A histidine in a loop, just ahead of a helix, marks the binding site on the target, the PTS EIIB type-4 domain of the mannose-specific EIIAB component from Escherichia coli O157:H7. An arginine shares that loop, and a helix bearing valine and leucine side chains and a pair of prolines lie nearby.

Target sequence: GPNDYMVIGLARIDDRLIHGQVATRWTKETNVSRIIVVSDEVAADTVRKTLLTQVAPPGVTAHVVDVAKMIRVYNNPKYAGERVMLLFTNPTDVERLVEGGVKITSVNVGGMAFRQGKTQVNNAVSVDEKDIEAFKKLNARGIELEVRKVSTDPKLKMMDLISK

Starting minibinder, 91 residues: MTELQRYELFAFNKLAKFLVKLLRRAKRKGRETGDFAEMQEEIDKQVETGFKVLANFLSEPSGDPEFQARLVREFRDAIRNTLLDPNDNED

Here is the predicted structure of the unmutated complex.
Amino acid sequence: GPNDYMVIGLARIDDRLIHGQVATRWTKETNVSRIIVVSDEVAADTVRKTLLTQVAPPGVTAHVVDVAKMIRVYNNPKYAGERVMLLFTNPTDVERLVEGGVKITSVNVGGMAFRQGKTQVNNAVSVDEKDIEAFKKLNARGIELEVRKVSTDPKLKMMDLISK
Amino acid sequence: MTELQRYELFAFNKLAKFLVKLLRRAKRKGRETGDFAEMQEEIDKQVETGFKVLANFLSEPSGDPEFQARLVREFRDAIRNTLLDPNDNED
Repeated sequence: GPNDYMVIGLARIDDRLIHGQVATRWTKETNVSRIIVVSDEVAADTVRKTLLTQVAPPGVTAHVVDVAKMIRVYNNPKYAGERVMLLFTNPTDVERLVEGGVKITSVNVGGMAFRQGKTQVNNAVSVDEKDIEAFKKLNARGIELEVRKVSTDPKLKMMDLISK
Repeated sequence: MTELQRYELFAFNKLAKFLVKLLRRAKRKGRETGDFAEMQEEIDKQVETGFKVLANFLSEPSGDPEFQARLVREFRDAIRNTLLDPNDNED
């Protein structure tokens, strides 16, 4: 039935991970009980992983898993019906999760900080060639890619920002 | 206090408490094993990572920069006091 899997209330790319807008606005608006950081890099950093679980807002638990683990958790009927927010640091990990069978219909791009080697495409989002490739793959699957820092912002189309 | 400030303070207190616990554990382990180089490497990683997590969750542009700066200073002070404290038992 429709509750045979986790319910993904939000899939968001935000390289700051858990911060004020996520904790005070997005969690409330999506009514999630868990925030799951899905990142091979963060999951491999045992200290960072452990410290991140401490910064969830009251009433919400925080977890950190790599992509492979998230695929296993999604497919485990033990967690069926749990409503979660997935946080990613990049679109490559999102595409890997989708390729592994996790059903995502929309991705919010909330923040991807500028750093050397990336091109800034708006005030909150910077991308490199690897990021663009992943966004193109997600778009080709029919997944909405919308850009908002806060839930009350108008949606921008990610593909419009990287087309040229 | 705004809702954002309540969250920032809540998360700060939990993060700081947990990091202090990790630092004290690393100090105790160093004393018990005598491997002070390994202890220092562990402490350095914990401190660096702690500031990274703090910086990320306090990176809210709509926040009050003076309130956020105060939390950063208190975080630094908690780390410093823990590292200088000769007592490495849990508090």

All structures and outcomes described here come from computation, and no affinity has been measured. Each design adds binder substitutions to the best design so far, initially the starting sequence, and is compared with it.

Design 1 combines K14Y in the binder's first helix with N56T in its second, where K14 touches target Q54 and N56 touches target R16. The pair is expected to reduce affinity and is not kept. Both new side chains retain those partners, but binder L4 and F57 lose target G20 and H19, respectively. These losses may account for the result, though neither substitution is isolated.

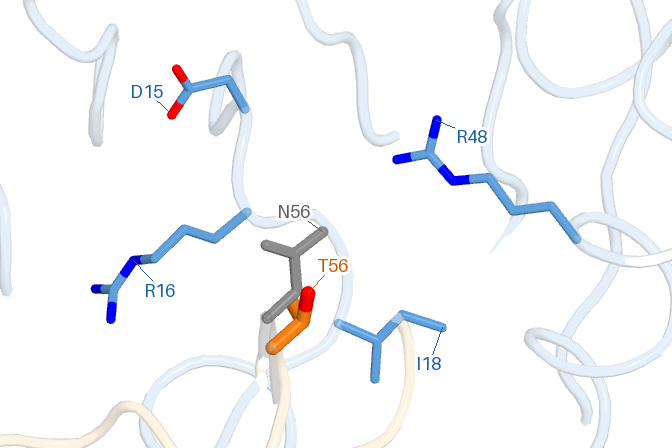
N56T with target D15, R16, I18 and R48, showing the old side chain in gray, the new one in orange and target residues in blue. The close-ups each come from a single predicted structure, whose polar contacts are dashed; the discussion ignores those that don't recur across predictions.

Design 2 carries Y7L, K14H and V53Y. In the first helix, Y7 lies against target H19, G20, A23, T24 and P57 and hydrogen-bonds to the V55 backbone, while binder K14 and V53 touch target Q54 and L52. Predicted affinity falls sharply, and the design is set aside. The binder cannot be placed with confidence, so no contacts are available to explain the loss.

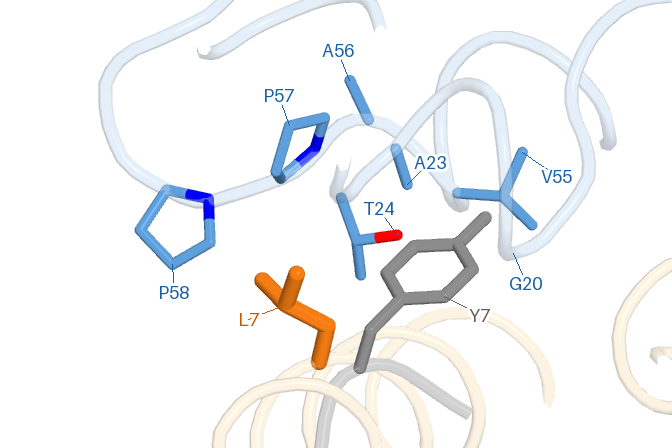
Y7L with target G20, A23, T24, V55 and P57.

Design 3 makes the single substitution E60H in the loop after the second helix. E60 rests against target H19, G20 and Q21, hydrogen-bonding to H19 and the Q21 backbone. The change is expected to reduce affinity greatly, so E60 stays. H60 finds no steady partner, and the first helix loses contact with target Q54, P57 and P58. An acidic side chain probably suits this spot because the start of a target helix offers backbone NH groups and partial positive charge.

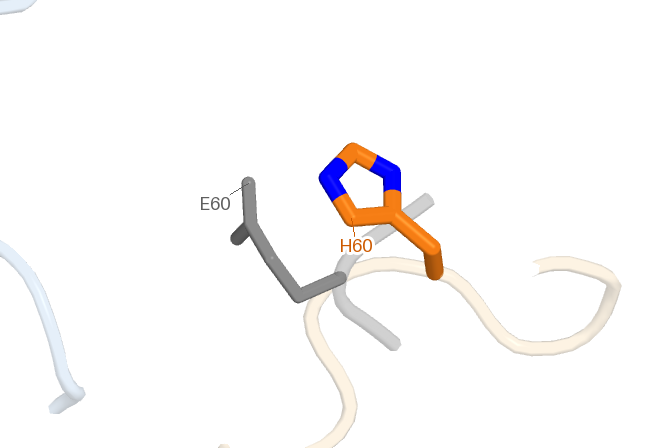
E60H, with the old binder laid onto the new pose.

Design 4 places Q46F, G50I and N56E along the second helix, where the original residues touch target V47, graze L51 and touch R16, respectively. A large reduction in affinity is expected, and none is retained. F46 keeps target V47, I50 meets L51, and E56 bonds to R16 through its backbone and forms a salt bridge with R48. However, binder F10, K14 and S59 lose interactions, perhaps because bulk in place of glycine changes how the helices sit.

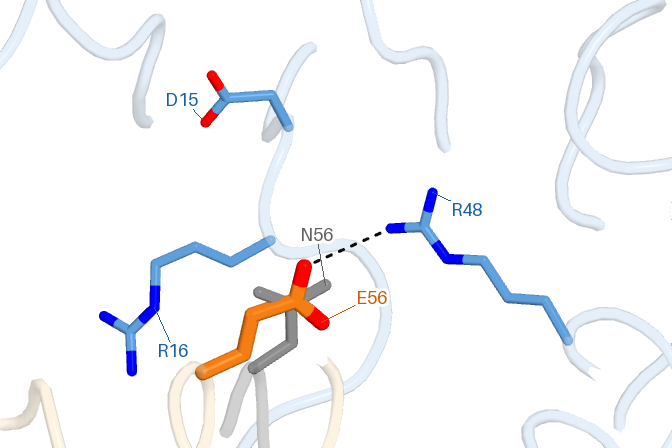
N56E with target D15, R16 and R48.

Design 5 pairs A11Y with F18K in the first helix. A11 sits against target V55, and F18 covers target T50, L51 and Q54. Together they are expected to reduce affinity greatly and are dropped. K18 keeps the same neighbors and Y11 extends to target A56 and P57, but binder E3 loses target T24 and its salt bridge with K28. The much larger residue at position 11 may displace the start of the helix.

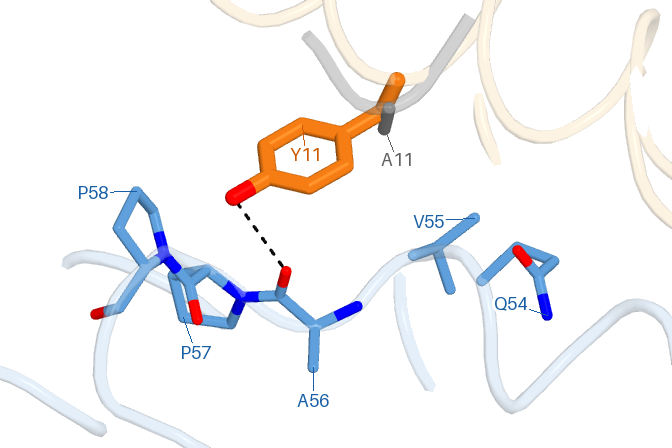
A11Y with target V55, A56 and P57.

Design 6 introduces L4Q and Q46W, replacing residues that touch target G20 and V47. Predicted affinity is about the same, and the starting design remains in place. W46 spreads over target V47, T50 and L51, whereas Q4 only brushes target Q21 and T24. A gain at one position may offset a loss at the other, or both may matter little.

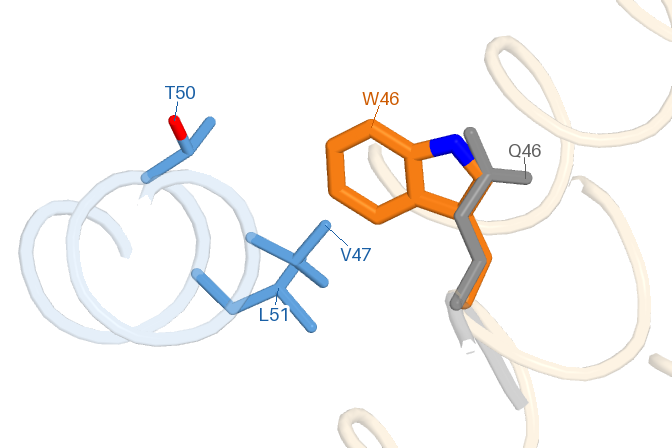
Q46W with target V47, T50 and L51.

Design 7 makes F10Y and K14R in the first helix, where F10 touches target P58 and K14 touches target Q54. The pair is expected to enhance affinity and becomes the best design so far. Y10 lies against both target P57 and P58, and R14 adds a hydrogen bond to the target Q54 backbone. Aromatic rings stack well on proline, and arginine is a far-reaching hydrogen-bond donor, so either substitution could be responsible.

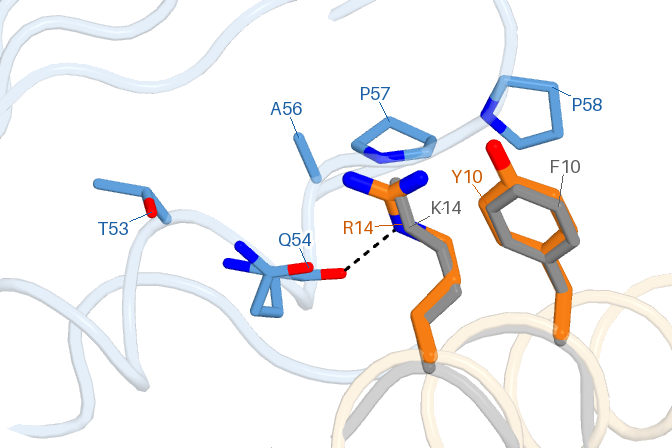
F10Y and K14R with target Q54, P57 and P58.

Design 8 tests Y7Q alone. Here Y7 touches target G20, T24 and P57 and hydrogen-bonds to the V55 backbone. Little change in affinity is expected, and tyrosine is kept. Q7 lacks that bond but contacts target A23, T24 and P57, while binder L15 and F57 gain neighbors. Neither the ring nor its hydrogen bond appears essential.

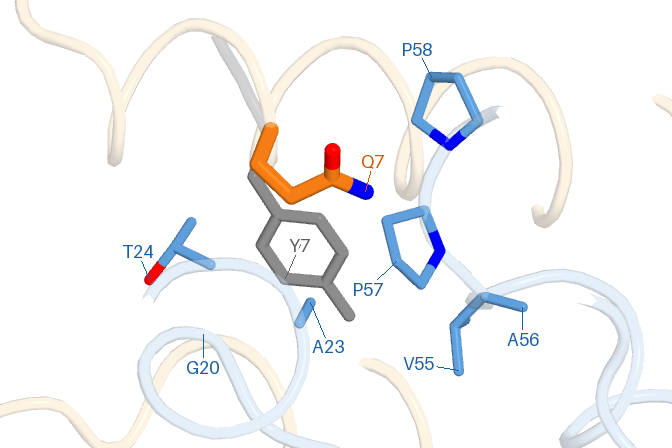
Y7Q with target A23, T24, V55 and P57.

Design 9 combines L15Y, F57M and S59L. L15 touches target L51, while at the end of the second helix F57 touches target H19 and V55 and the S59 backbone bonds to target R16. The set is expected to reduce affinity greatly and is discarded. The binder shifts, with the backbone at positions 57 to 59 bonding to target R16 and binder R14 leaving target Q54. The shift probably costs more than the added bonds return.

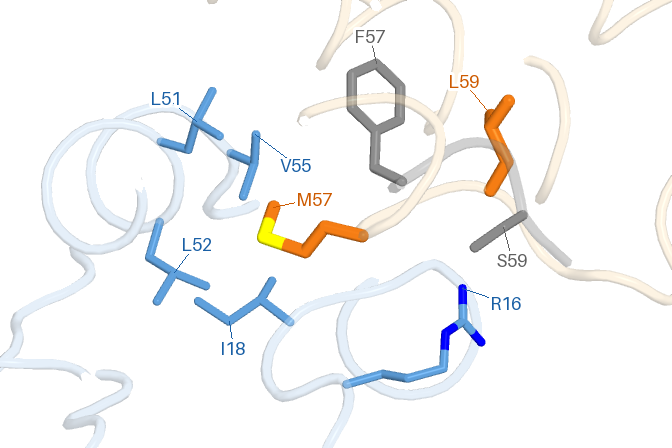
F57M and S59L with target R16, L52 and V55, the old binder laid onto the new pose.

Design 10 makes only F57L, removing the ring that lies against target H19 and V55. Predicted affinity rises, and L57 is carried forward. The leucine merely grazes target I18, H19 and G20, while binder L15 now reaches target V55. Its own contacts do not explain the gain, although a smaller side chain may let the rest of the interface settle.

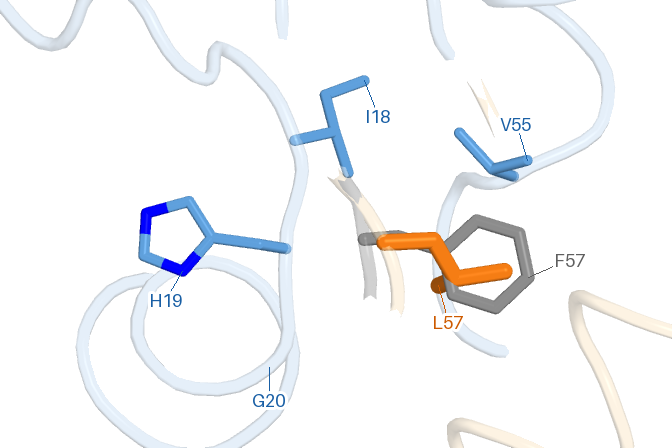
F57L with target I18, H19, G20 and V55.

Design 11 carries K45Y, V53L and E60D. K45 forms a salt bridge with target D45 and touches V47, binder V53 sits loosely near target L51 and L52, and E60 hydrogen-bonds to target H19 and the G20 and Q21 backbone. Affinity is expected to drop steeply, so none is adopted. Y45 hydrogen-bonds to target D45, L53 presses on target L51 and L52, and D60 bonds only to target Q21. The lost salt bridge or crowding at target L51, which binder F18 no longer touches, may contribute.

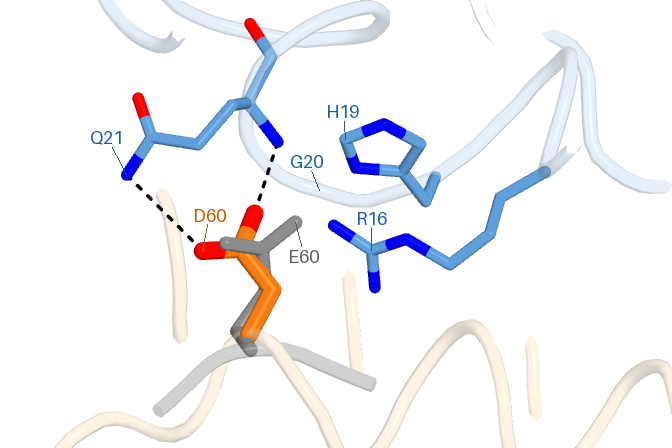
E60D with target R16, H19, G20 and Q21.

Design 12 combines N56M, E60D and F75L. N56 touches target R16, E60 bonds to the target stretch from H19 to Q21, and F75 in the third helix has no steady target contact. Predicted affinity holds level, and the set is not kept. M56 reaches target R16, I18 and L52, and D60 hydrogen-bonds to target Q21. The shorter acid thus seems tolerable, which suggests that it does not by itself explain design 11.

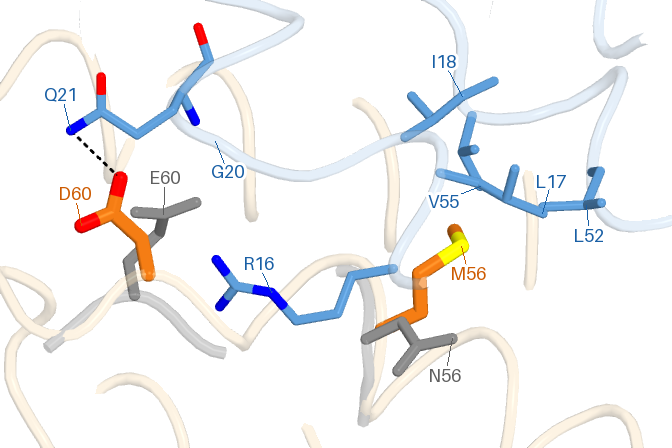
N56M and E60D with target R16, I18, Q21 and L52.

Design 13 brings together F18M, E60D and S62E. F18 covers target T50, L51 and Q54, E60 bonds to target H19, G20 and Q21, and the loop residue S62 skims target Q21. The combination is expected to enhance affinity slightly and becomes the best design so far. M18 keeps the ring's partners, D60 and E62 make only glancing contact, and binder Y7 and S59 settle against target H19 and R16. A more flexible side chain at 18 or extra negative charge in the loop might help, but neither is isolated.

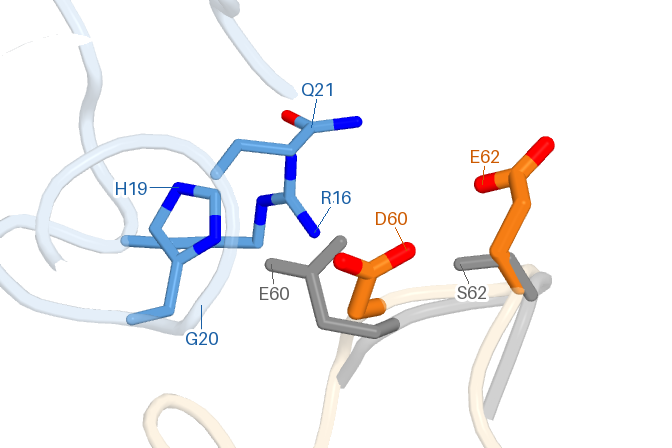
E60D and S62E with target R16, H19, G20 and Q21.

Design 14 makes Y10M, R14T and L22Y in the first helix. Y10 lies on target P57 and P58, R14 bonds to the target Q54 backbone, and L22 lightly touches target T50 and L51. A reduction in affinity is expected, and the set is dropped. Y22 hydrogen-bonds to target T50 and contacts V47 and L51, and binder T14 keeps the backbone bond, but M10 scarcely reaches the prolines. Losing the ring at 10 or the charge at 14 may outweigh the new contacts.

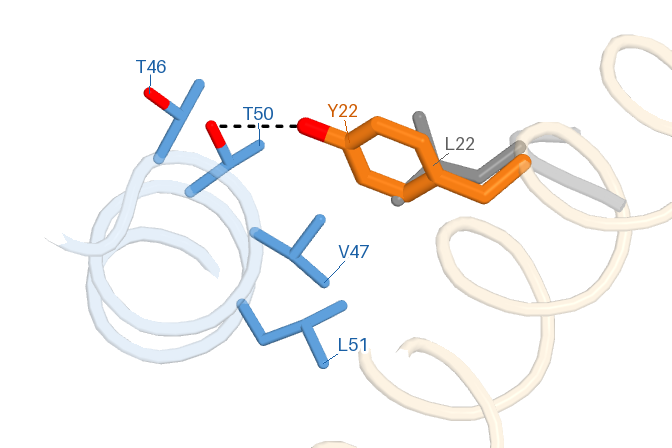
L22Y with target V47, T50 and L51.

Design 15 introduces A11G, Q46V and K52D. A11 touches target V55, Q46 touches target V47, and K52 sits near the like charge of target R48. Affinity is expected to stay much the same, so the best design so far stands. D52 forms a salt bridge with target R48 and V46 keeps target V47, while G11 nearly loses target V55. An exposed salt bridge may be worth little, or glycine may cancel its benefit.

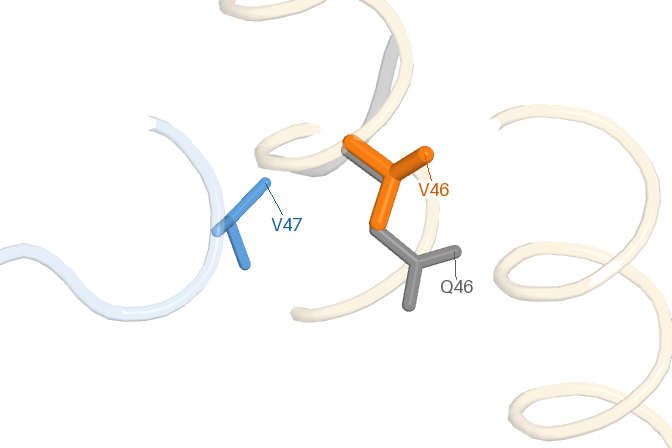
Q46V with target V47.

Design 16 combines M18K, F75L and P86D. M18 lies against target T50, L51 and Q54, whereas F75 and the loop residue P86 have no steady target partner. No appreciable change in affinity is predicted, and none is retained. K18 keeps the same neighbors, probably through its aliphatic stem, although binder S59 loses its hydrogen bonds to target R16. This tolerance of lysine points toward A11Y as the likelier liability in design 5.

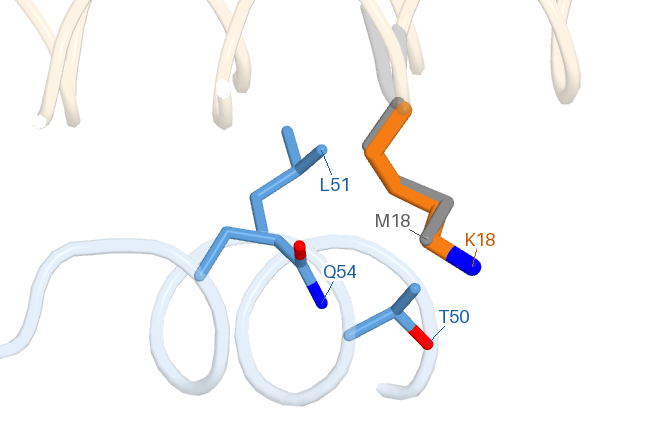
M18K with target T50, L51 and Q54.

Design 17 tests Y10F, removing the hydroxyl from the ring that rests on target P57 and P58. Expected affinity is essentially unchanged, and Y10 stays. F10 touches both prolines, while binder S59 loses contact with target R16. The hydroxyl appears dispensable, which hints that K14R matters more in design 7.

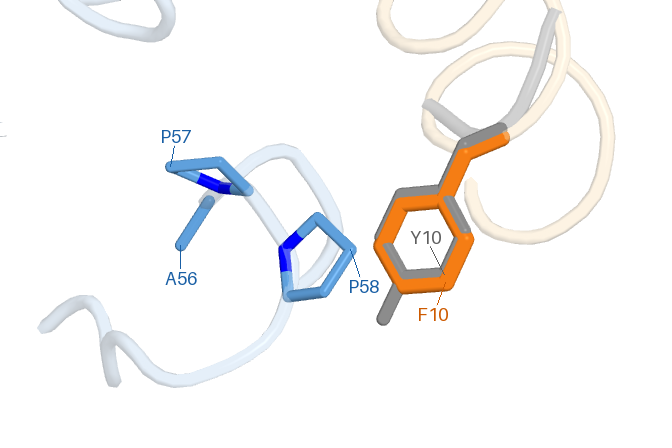
Y10F with target A56, P57 and P58.

The best design overall is design 13, which carries F10Y, K14R, F18M, F57L, E60D and S62E and is expected to enhance affinity greatly relative to the start.

Its sequence: MTELQRYELYAFNRLAKMLVKLLRRAKRKGRETGDFAEMQEEIDKQVETGFKVLANLLSDPEGDPEFQARLVREFRDAIRNTLLDPNDNED

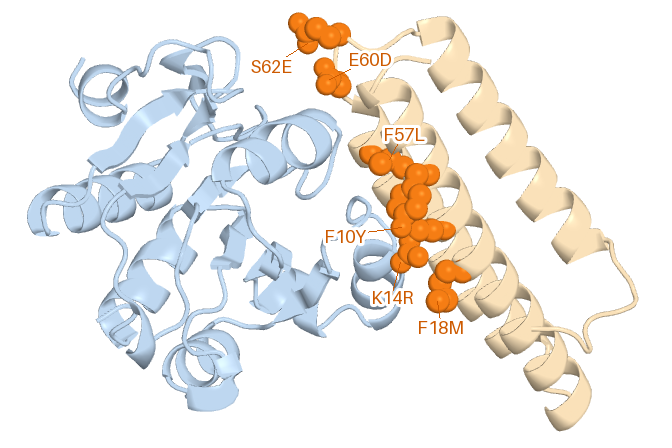
The whole final complex, with the target in pale blue, the binder in pale orange and side chains that differ from the start as orange spheres.

The predictions favor a binder that lays two helices across this site. On the first, they favor an aromatic ring at 10 against target P57 and P58, a small residue at 11 against target V55, and arginine at 14 beside target Q54. Position 7 accepts tyrosine or glutamine near target T24, and position 18 accepts side chains with enough nonpolar surface to cover target T50 and L51. Binder E3 pairs with target K28, and L15 rests on target L51. On the second helix, K45 pairs with target D45, T49 lies on target V47, R48 and L51, and N56 and S59 meet target R16, though none of these is tested alone. Leucine is preferred to phenylalanine at 57, and either acidic residue can serve at 60.

The clearest substitution to avoid is histidine at 60. Added bulk at 11, 15, 50 or 53 also accompanies large predicted losses, although always alongside other substitutions. Extra contacts or a new salt bridge do not reliably raise predicted affinity, particularly when the first helix gives up its own contacts in exchange.